# A nanobody against a DUF4242 domain

An aspartate sat in a loop of the target, a DUF4242 domain-containing protein from Gammaproteobacteria, with hydrophobic residues on either side. All three binding loops of the starting nanobody converged on it. The structures and binding effects described here were predicted by computer, and none was measured in a laboratory.

Target: MPMYVIEREVPGAHELTAEQLQEASRQSNAVRNELGSADLQWMHSYISEDKIYCVYIAKDTDIIQEHSRCLDIPISRVCRVGSVTNPTTGGA

Starting nanobody: EVQLVESGGGVVQPGRSLRLSCAASGFRSSLNSMHWVRQAPGKGLEWIGNINLLGGIDYNPSLKSLVTISRDDSTNTLYLQMNSLRAEDTAIYYCARSRPLSISRRSLDRGFDSWGKGTLVTVSS

Structure prediction before any mutation:
């Protein structure tokens, strides 16, 4: 299944409390379970100053958009990942 | 018990501004997606906008220039600021809580699990 990085505009995201992030994560897990967690796998998210970057492995972008709609947390950009590199890619 | 109580409605002249309040109890509004919805006489429900649990705000595009949604976490209160009111803005205004559309219902596109009783706004000379 393809990997995606999605962006969400969340002004003040770096000020979100642990309680808010825990509840958002709990709701995300509940929606993924109902849509089919084998078809939408959440790897992790990065919470920056005004933006959240979510990394998914998903069957398509339609299930990603459906997940976002169910949560009421809009997506500003969906990027399909072509390649993943790290230090070991360059050494061997 | 979950309760939502709207206030601030009344009779207002065209061109004026009005701020509605929604007092929440039995849950934390800051951990939920909260919405404003209105129903004009003889019309269906019209979605105004929401503030989600991450603080993101979205508006009905046709109303975006006229309204502002905010939330005060310390008083557990949701607000709707309305500007440049016209006769067509006459409606009952409700606040509502949504859970993810997939929860407790058999439909992933169902929305609101709690509603206020509404507050009437009448825009009239």
């Amino acid at each position: 299944m393809p990997m995606y990085v999605i962006e969400r505009e969340v002004p003040g995201a770096h000020e979100l409390t642990a309680e808010q992030l825990q509840e958002a994560s709990r709701q995300s897990n509940a929606v993924r379970n109902e849509l089919g967690s084998a078809d939408l796998q959440w790897m992790h998210s990065y919470i920056s100053e005004d933006k959240i970057y979510c990394v998914y492995i998903a069957k398509d972008t339609d299930i990603i958009q459906e997940h976002s709609r169910c949560l009421d947390i809009p997506i500003s950009r969906v990027c399909r990942v072509g390649s993943v590199t790290n230090p070991t890619t360059g050494g061997a | 018990e979950v309760q939502l109580v709207e206030s601030g409605g009344g009779v207002v002249q065209p061109g004026r501004s009005l701020r509605l309040s929604c007092a929440a109890s039995g849950f934390r509004s800051s951990l939920n997606s909260m919405h404003w919805v209105r129903q004009a006489p003889g019309k269906g429900l019209e979605w105004i906008g929401n503030i989600n649990l991450l603080g993101g705000i979205d508006y009905n595009p046709s109303l975006k220039s006229l309204v502002t949604i905010s939330r005060d976490d310390s008083t557990n209160t949701l607000y709707l600021q309305m500007n440049s009111l016209r006769a067509e803005d006459t409606a009952i205004y409700y606040c509502a809580r949504s859970r993810p559309l997939s929860i407790s219902r058999r439909s992933l596109d169902r929305g609101f699990d709690s509603w206020g009783k509404g507050t009437l706004v009448t825009v009239s000379s």

With each chain numbered sequentially, that aspartate was Asp72. The nanobody's Ser33, His35 and Ser98 hydrogen-bonded to it, and Asn52 to its backbone. Each nanobody mutant was made from the best design so far, the incumbent, and judged against it.

## CDR2 and the hydrophobic patch

We began with Leu54→Phe, at a leucine that rested on target Leu16 and Ile73. The mutation was predicted to be neutral and was not kept. The ring also reached target Val10, Ala24 and Ile52, but binder Pro100 left target Val31, perhaps offsetting the gain.

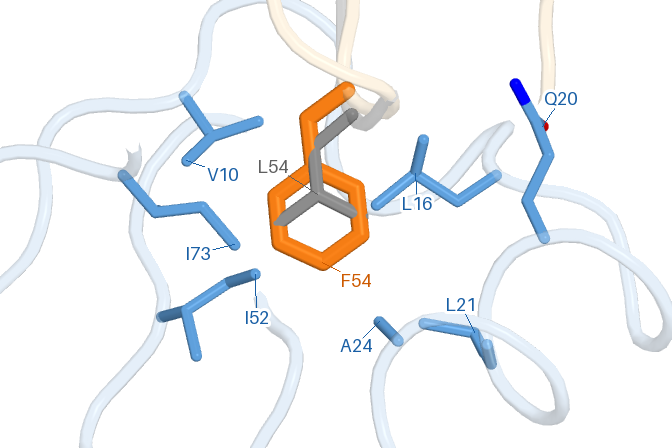
Leu54→Phe, with the old side chain gray, the new one orange, and target residues including Leu16 and Ile73 blue. The close-ups each come from a single predicted structure, whose polar contacts are dashed; only those that persist from model to model count as bonds in the text.

The next mutant paired Leu54→Phe with Asp109→Glu in CDR3, where the aspartate grazed target Arg69. By the score it was level with the starting design, which stayed. Phe54 again spread across the patch, while Glu109 found no lasting partner.

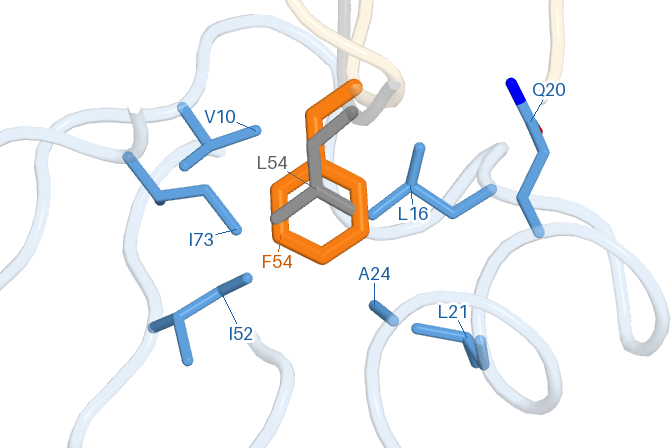
Leu54→Phe among target Val10, Leu16, Ala24, Ile52 and Ile73.

## Along CDR3

Ser104→Lys replaced a serine with no stable hold on the target. Predicted binding hardly moved, and the serine remained. Binder Ile103 now leaned on target Glu34, but the lysine only brushed that glutamate, probably too lightly for a useful charge pair.

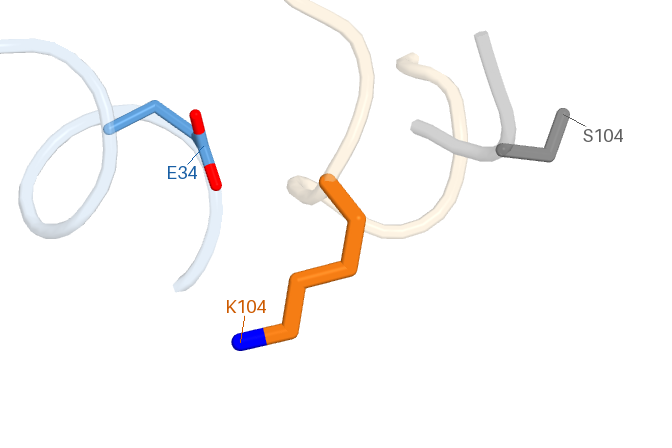
Ser104→Lys near target Glu34, with the old binder overlaid on the new pose.

Leu101→Ile reshaped another side chain that lacked a regular partner. This too was predicted to be neutral and was set aside. The isoleucine stayed unengaged. Binder Asp109 gained a salt bridge to target Arg69 while binder His35 lost its bond to Asp72, possibly an even trade.

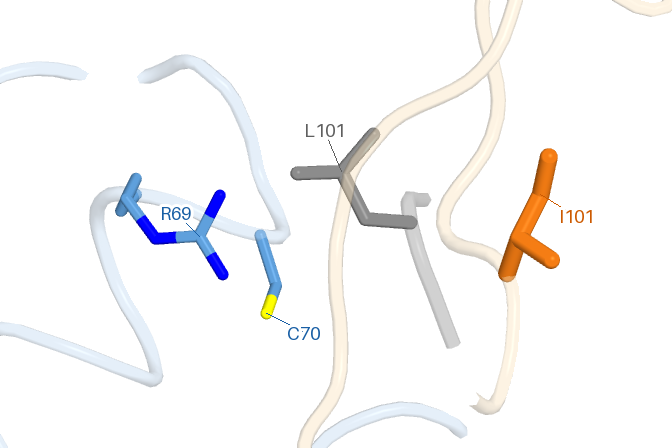
Leu101→Ile with target Arg69 and Cys70.

Then came Ser98→Arg with Ile103→Gly. The serine had hydrogen-bonded to target Asp72, and the isoleucine had no persistent contact. This mutant was superior by the score and became the incumbent. Arg98 formed a salt bridge with Asp72, hydrogen-bonded to the backbone of target Cys70 and lay against both, while Gly103 skimmed target Glu34. Pairing a long, positive side chain with the aspartate was the likelier explanation, although neither mutation was tested alone.

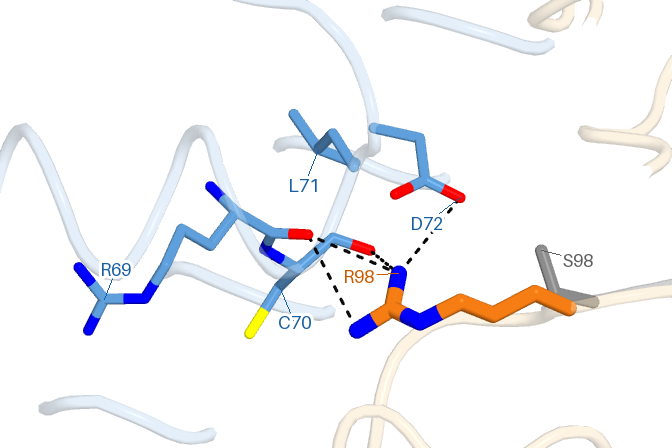
Ser98→Arg beside target Arg69, Cys70, Leu71 and Asp72.

## Around the Asp72 loop

Leu54→Phe was tried on this new background, where the leucine touched target Leu16, Ala24 and Ile73. The mutant was predicted to bind about equally well, so leucine stayed. The ring added target Val10, Leu21 and Ile52, but leucine apparently covered enough of the patch already.

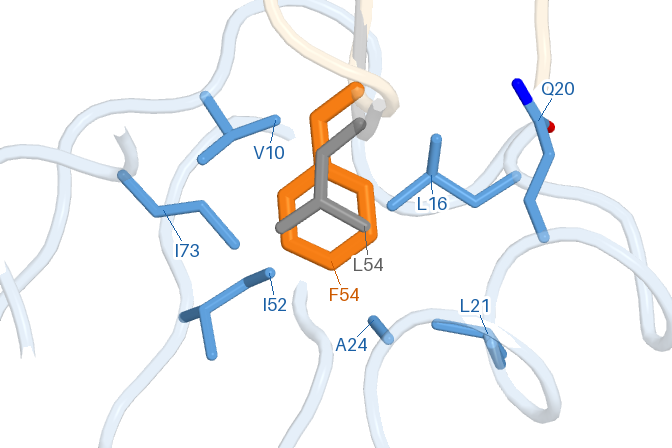
Leu54→Phe with target residues including Val10, Leu21 and Ile52.

Asp58→Glu lengthened a CDR2 side chain that had no consistent target contact. The prediction was neutral, and the incumbent held. Glu58 reached target Pro74, though a proline offered its charge nothing to pair with.

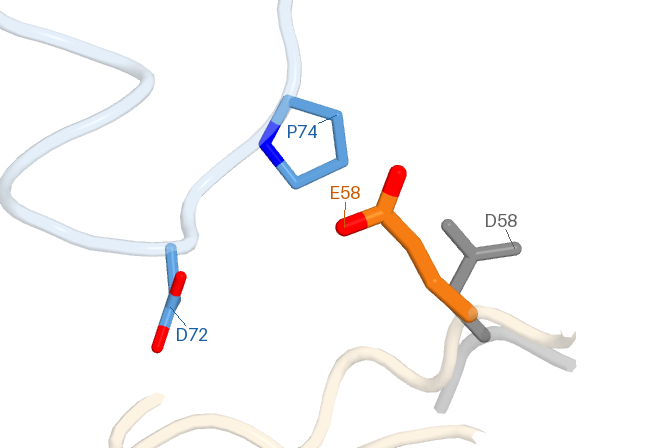
Asp58→Glu near target Asp72 and Pro74.

Arg98→Lys exchanged the arginine that engaged target Cys70 and Asp72. The score scarcely separated the two, and arginine was retained. Lysine kept the salt bridge and moved its hydrogen bond to the backbone of target Arg69, near that residue's own positive charge. A cation at Asp72 seemed to matter more than its exact shape.

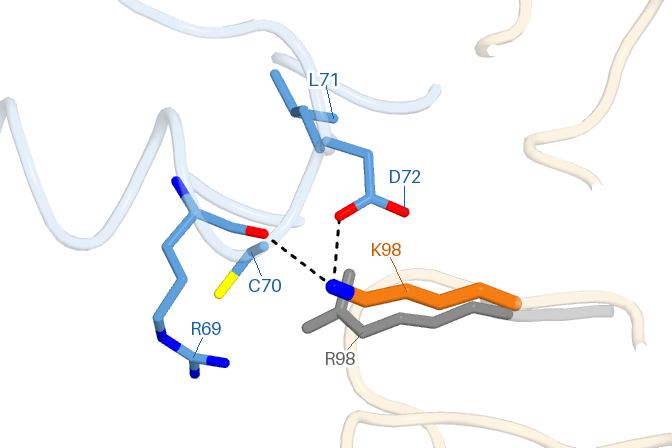
Arg98→Lys beside target Arg69, Cys70 and Asp72.

In CDR1, Ser33→Gly removed a side chain that both touched and hydrogen-bonded to target Asp72. It was predicted to be neutral and was not adopted. Glycine lost those contacts, and binder Leu53 lost some packing, but binder Arg110 formed a salt bridge with Asp72 that may have compensated.

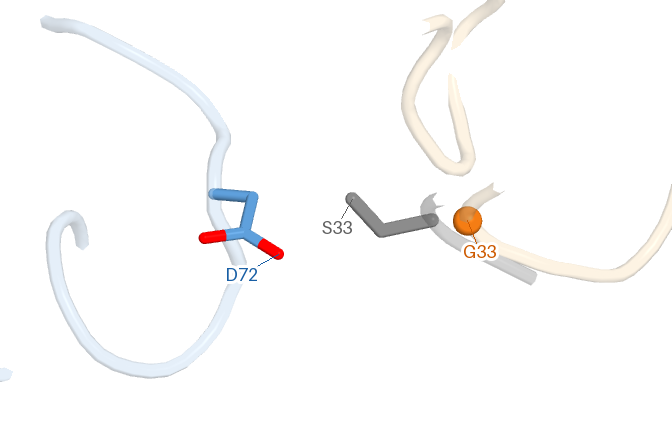
Ser33→Gly beside target Asp72.

## The Val10 side of the patch

Gly56→Val put a branched side chain at a CDR2 position that had made no lasting contact. The mutant was predicted to bind better and took over as incumbent. Val56 settled against target Val10, and binder Leu53 gained a backbone hydrogen bond to target Gln20. Because that bond had also appeared in neutral mutants, covering more hydrophobic surface was the more plausible cause.

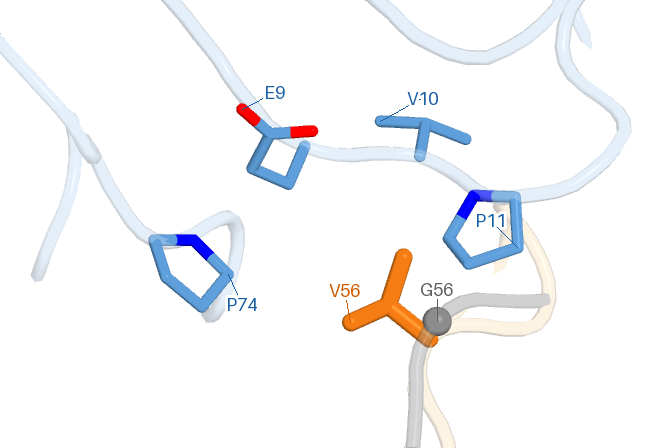
Gly56→Val with target Glu9, Val10, Pro11 and Pro74.

## The helix face and its neighbouring loops

Pro100→Met and Arg105→Glu arrived together in CDR3. The proline had nestled among target Gln27, Val31, Cys70 and Leu71, and the arginine had formed a salt bridge with target Glu34. The pair was predicted to be deleterious and was dropped. Met100 kept only Gln27, and Glu105 hardly reached Glu34. Lost packing, a looser loop or the charge reversal could each have contributed.

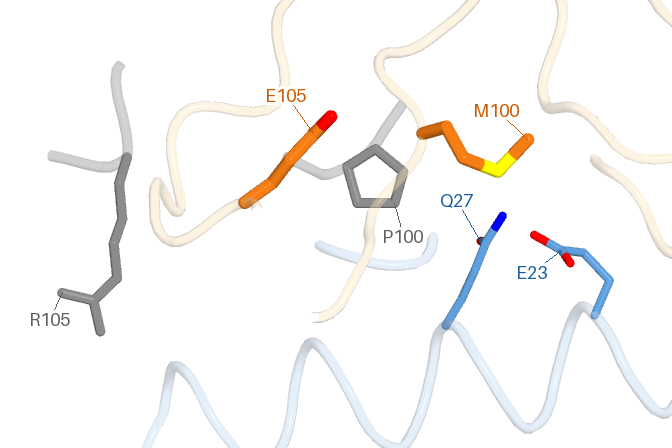
The Pro100→Met, Arg105→Glu mutant near target Glu23 and Gln27, with the old binder overlaid on the new pose.

Back in CDR2, Leu54→Phe was combined with Asp58→Glu. The leucine now touched target Val10, Leu16 and Ile73, while the aspartate remained unengaged. The result was a draw by the score, leaving the incumbent in place. Phe54 added target Ala24 and Ile52, and Glu58 met Pro74, so broader contact alone seemed insufficient.

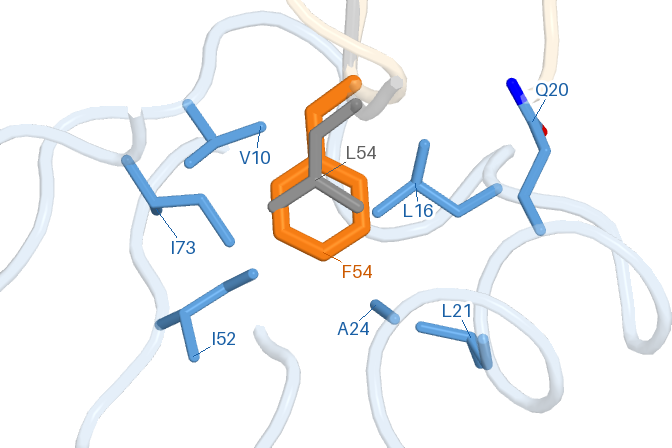
Leu54→Phe amid target Val10, Leu16, Ala24, Ile52 and Ile73.

Asp58→Glu was then made alone, at the same unpartnered aspartate. Predicted to be neutral, it went no further. Glu58 again lay on target Pro74, apparently to little effect, and binder Pro100 slipped off target Cys70.

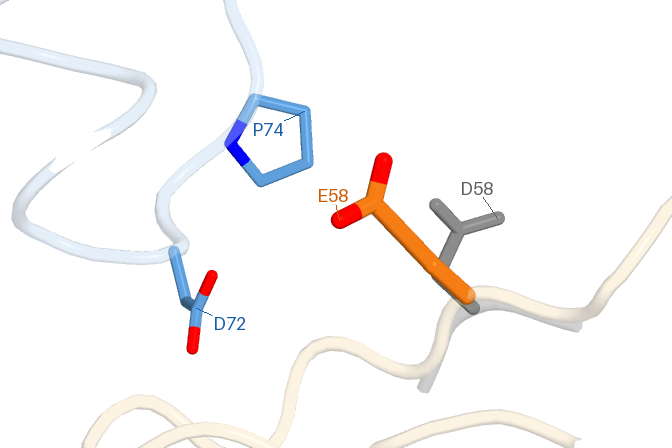
Asp58→Glu with target Asp72 and Pro74.

## The outer stretch of CDR3

Ser104→Lys with Arg105→Gly moved a positive charge one place along the loop. The serine had been free, and the arginine paired with target Glu34. Predicted binding was essentially unchanged, and the incumbent stood. Lys104 grazed target Glu66, and Gly105 held nothing. The Glu34 salt bridge therefore looked dispensable, which suggested that the earlier loss came from replacing Pro100 or from introducing a negative charge.

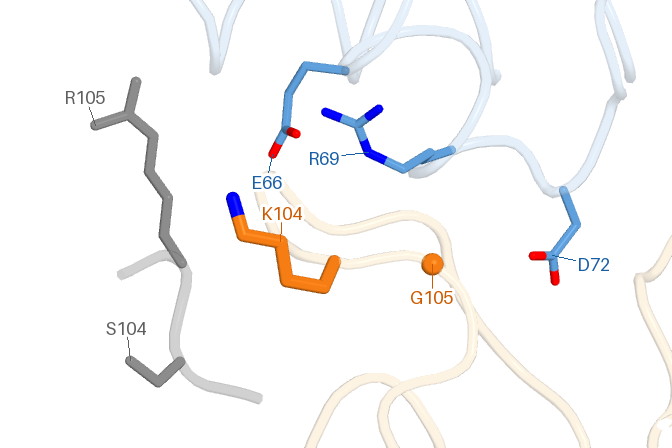
Ser104→Lys and Arg105→Gly with target Glu66, Arg69 and Asp72, the old binder overlaid on the new pose.

Gly111→Leu added bulk where glycine had no sustained target contact. This mutant was inferior by the score and was discarded. Leucine found no partner either, and small shifts elsewhere did not explain the result. Perhaps the loop needed glycine's flexibility or small size.

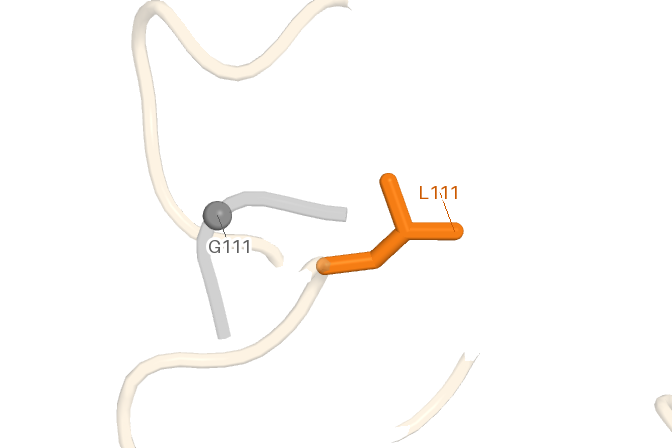
Gly111→Leu, with no target residue near enough to draw.

## CDR1 and CDR2 together

Leu31→Thr was paired with Asn52→Trp. The leucine had lain across target Glu19, Gln20 and Glu23, and the asparagine had touched Asp72 and bonded to its backbone. The mutant was predicted to bind far worse and was rejected. The nanobody shifted on the target: Thr31 kept only Glu23, while Trp52 bonded to the backbone of target Leu71 and leaned on Ile73. The bulky ring may have displaced the loops, or threonine may have been too small and polar to cover the helix, but the two effects could not be separated.

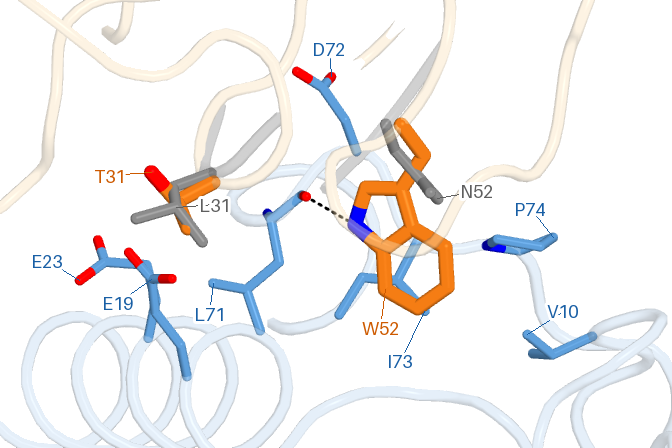
Leu31→Thr and Asn52→Trp with target residues including Glu19, Glu23, Leu71, Asp72 and Ile73.

## The whole interface

The best design carried Gly56→Val, Ser98→Arg and Ile103→Gly. It was far superior to the start by the score, and its interface was modelled with confidence.

Final nanobody: EVQLVESGGGVVQPGRSLRLSCAASGFRSSLNSMHWVRQAPGKGLEWIGNINLLGVIDYNPSLKSLVTISRDDSTNTLYLQMNSLRAEDTAIYYCARRRPLSGSRRSLDRGFDSWGKGTLVTVSS

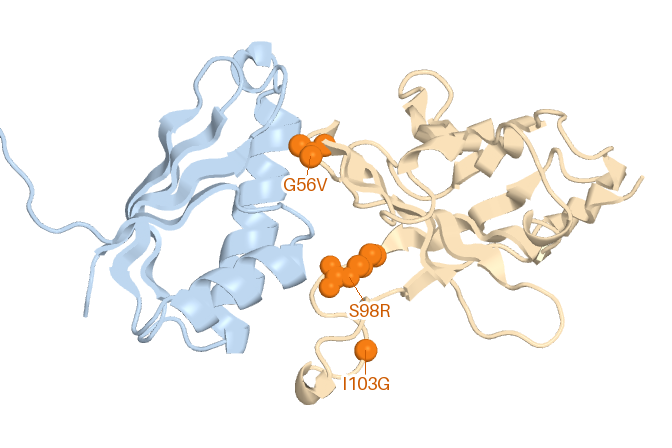
The final complex, with the target pale blue, the binder pale orange and the side chains changed from the start as orange spheres.

So what did this target want? The predictions favored a positive side chain at binder position 98, arginine or lysine, facing target Asp72 alongside the binder's polar Ser33, His35 and Asn52. They also favored hydrophobic cover around that centre: binder Val56 on target Val10, leucines at 31, 53 and 54, and Pro100 against the target's helices.

Nothing was predicted to be gained from phenylalanine at binder position 54, glutamate at 58 or lysine at 104. The changes the predictions argued against were leucine at 111, methionine at 100 combined with glutamate at 105, and above all threonine at 31 combined with tryptophan at 52.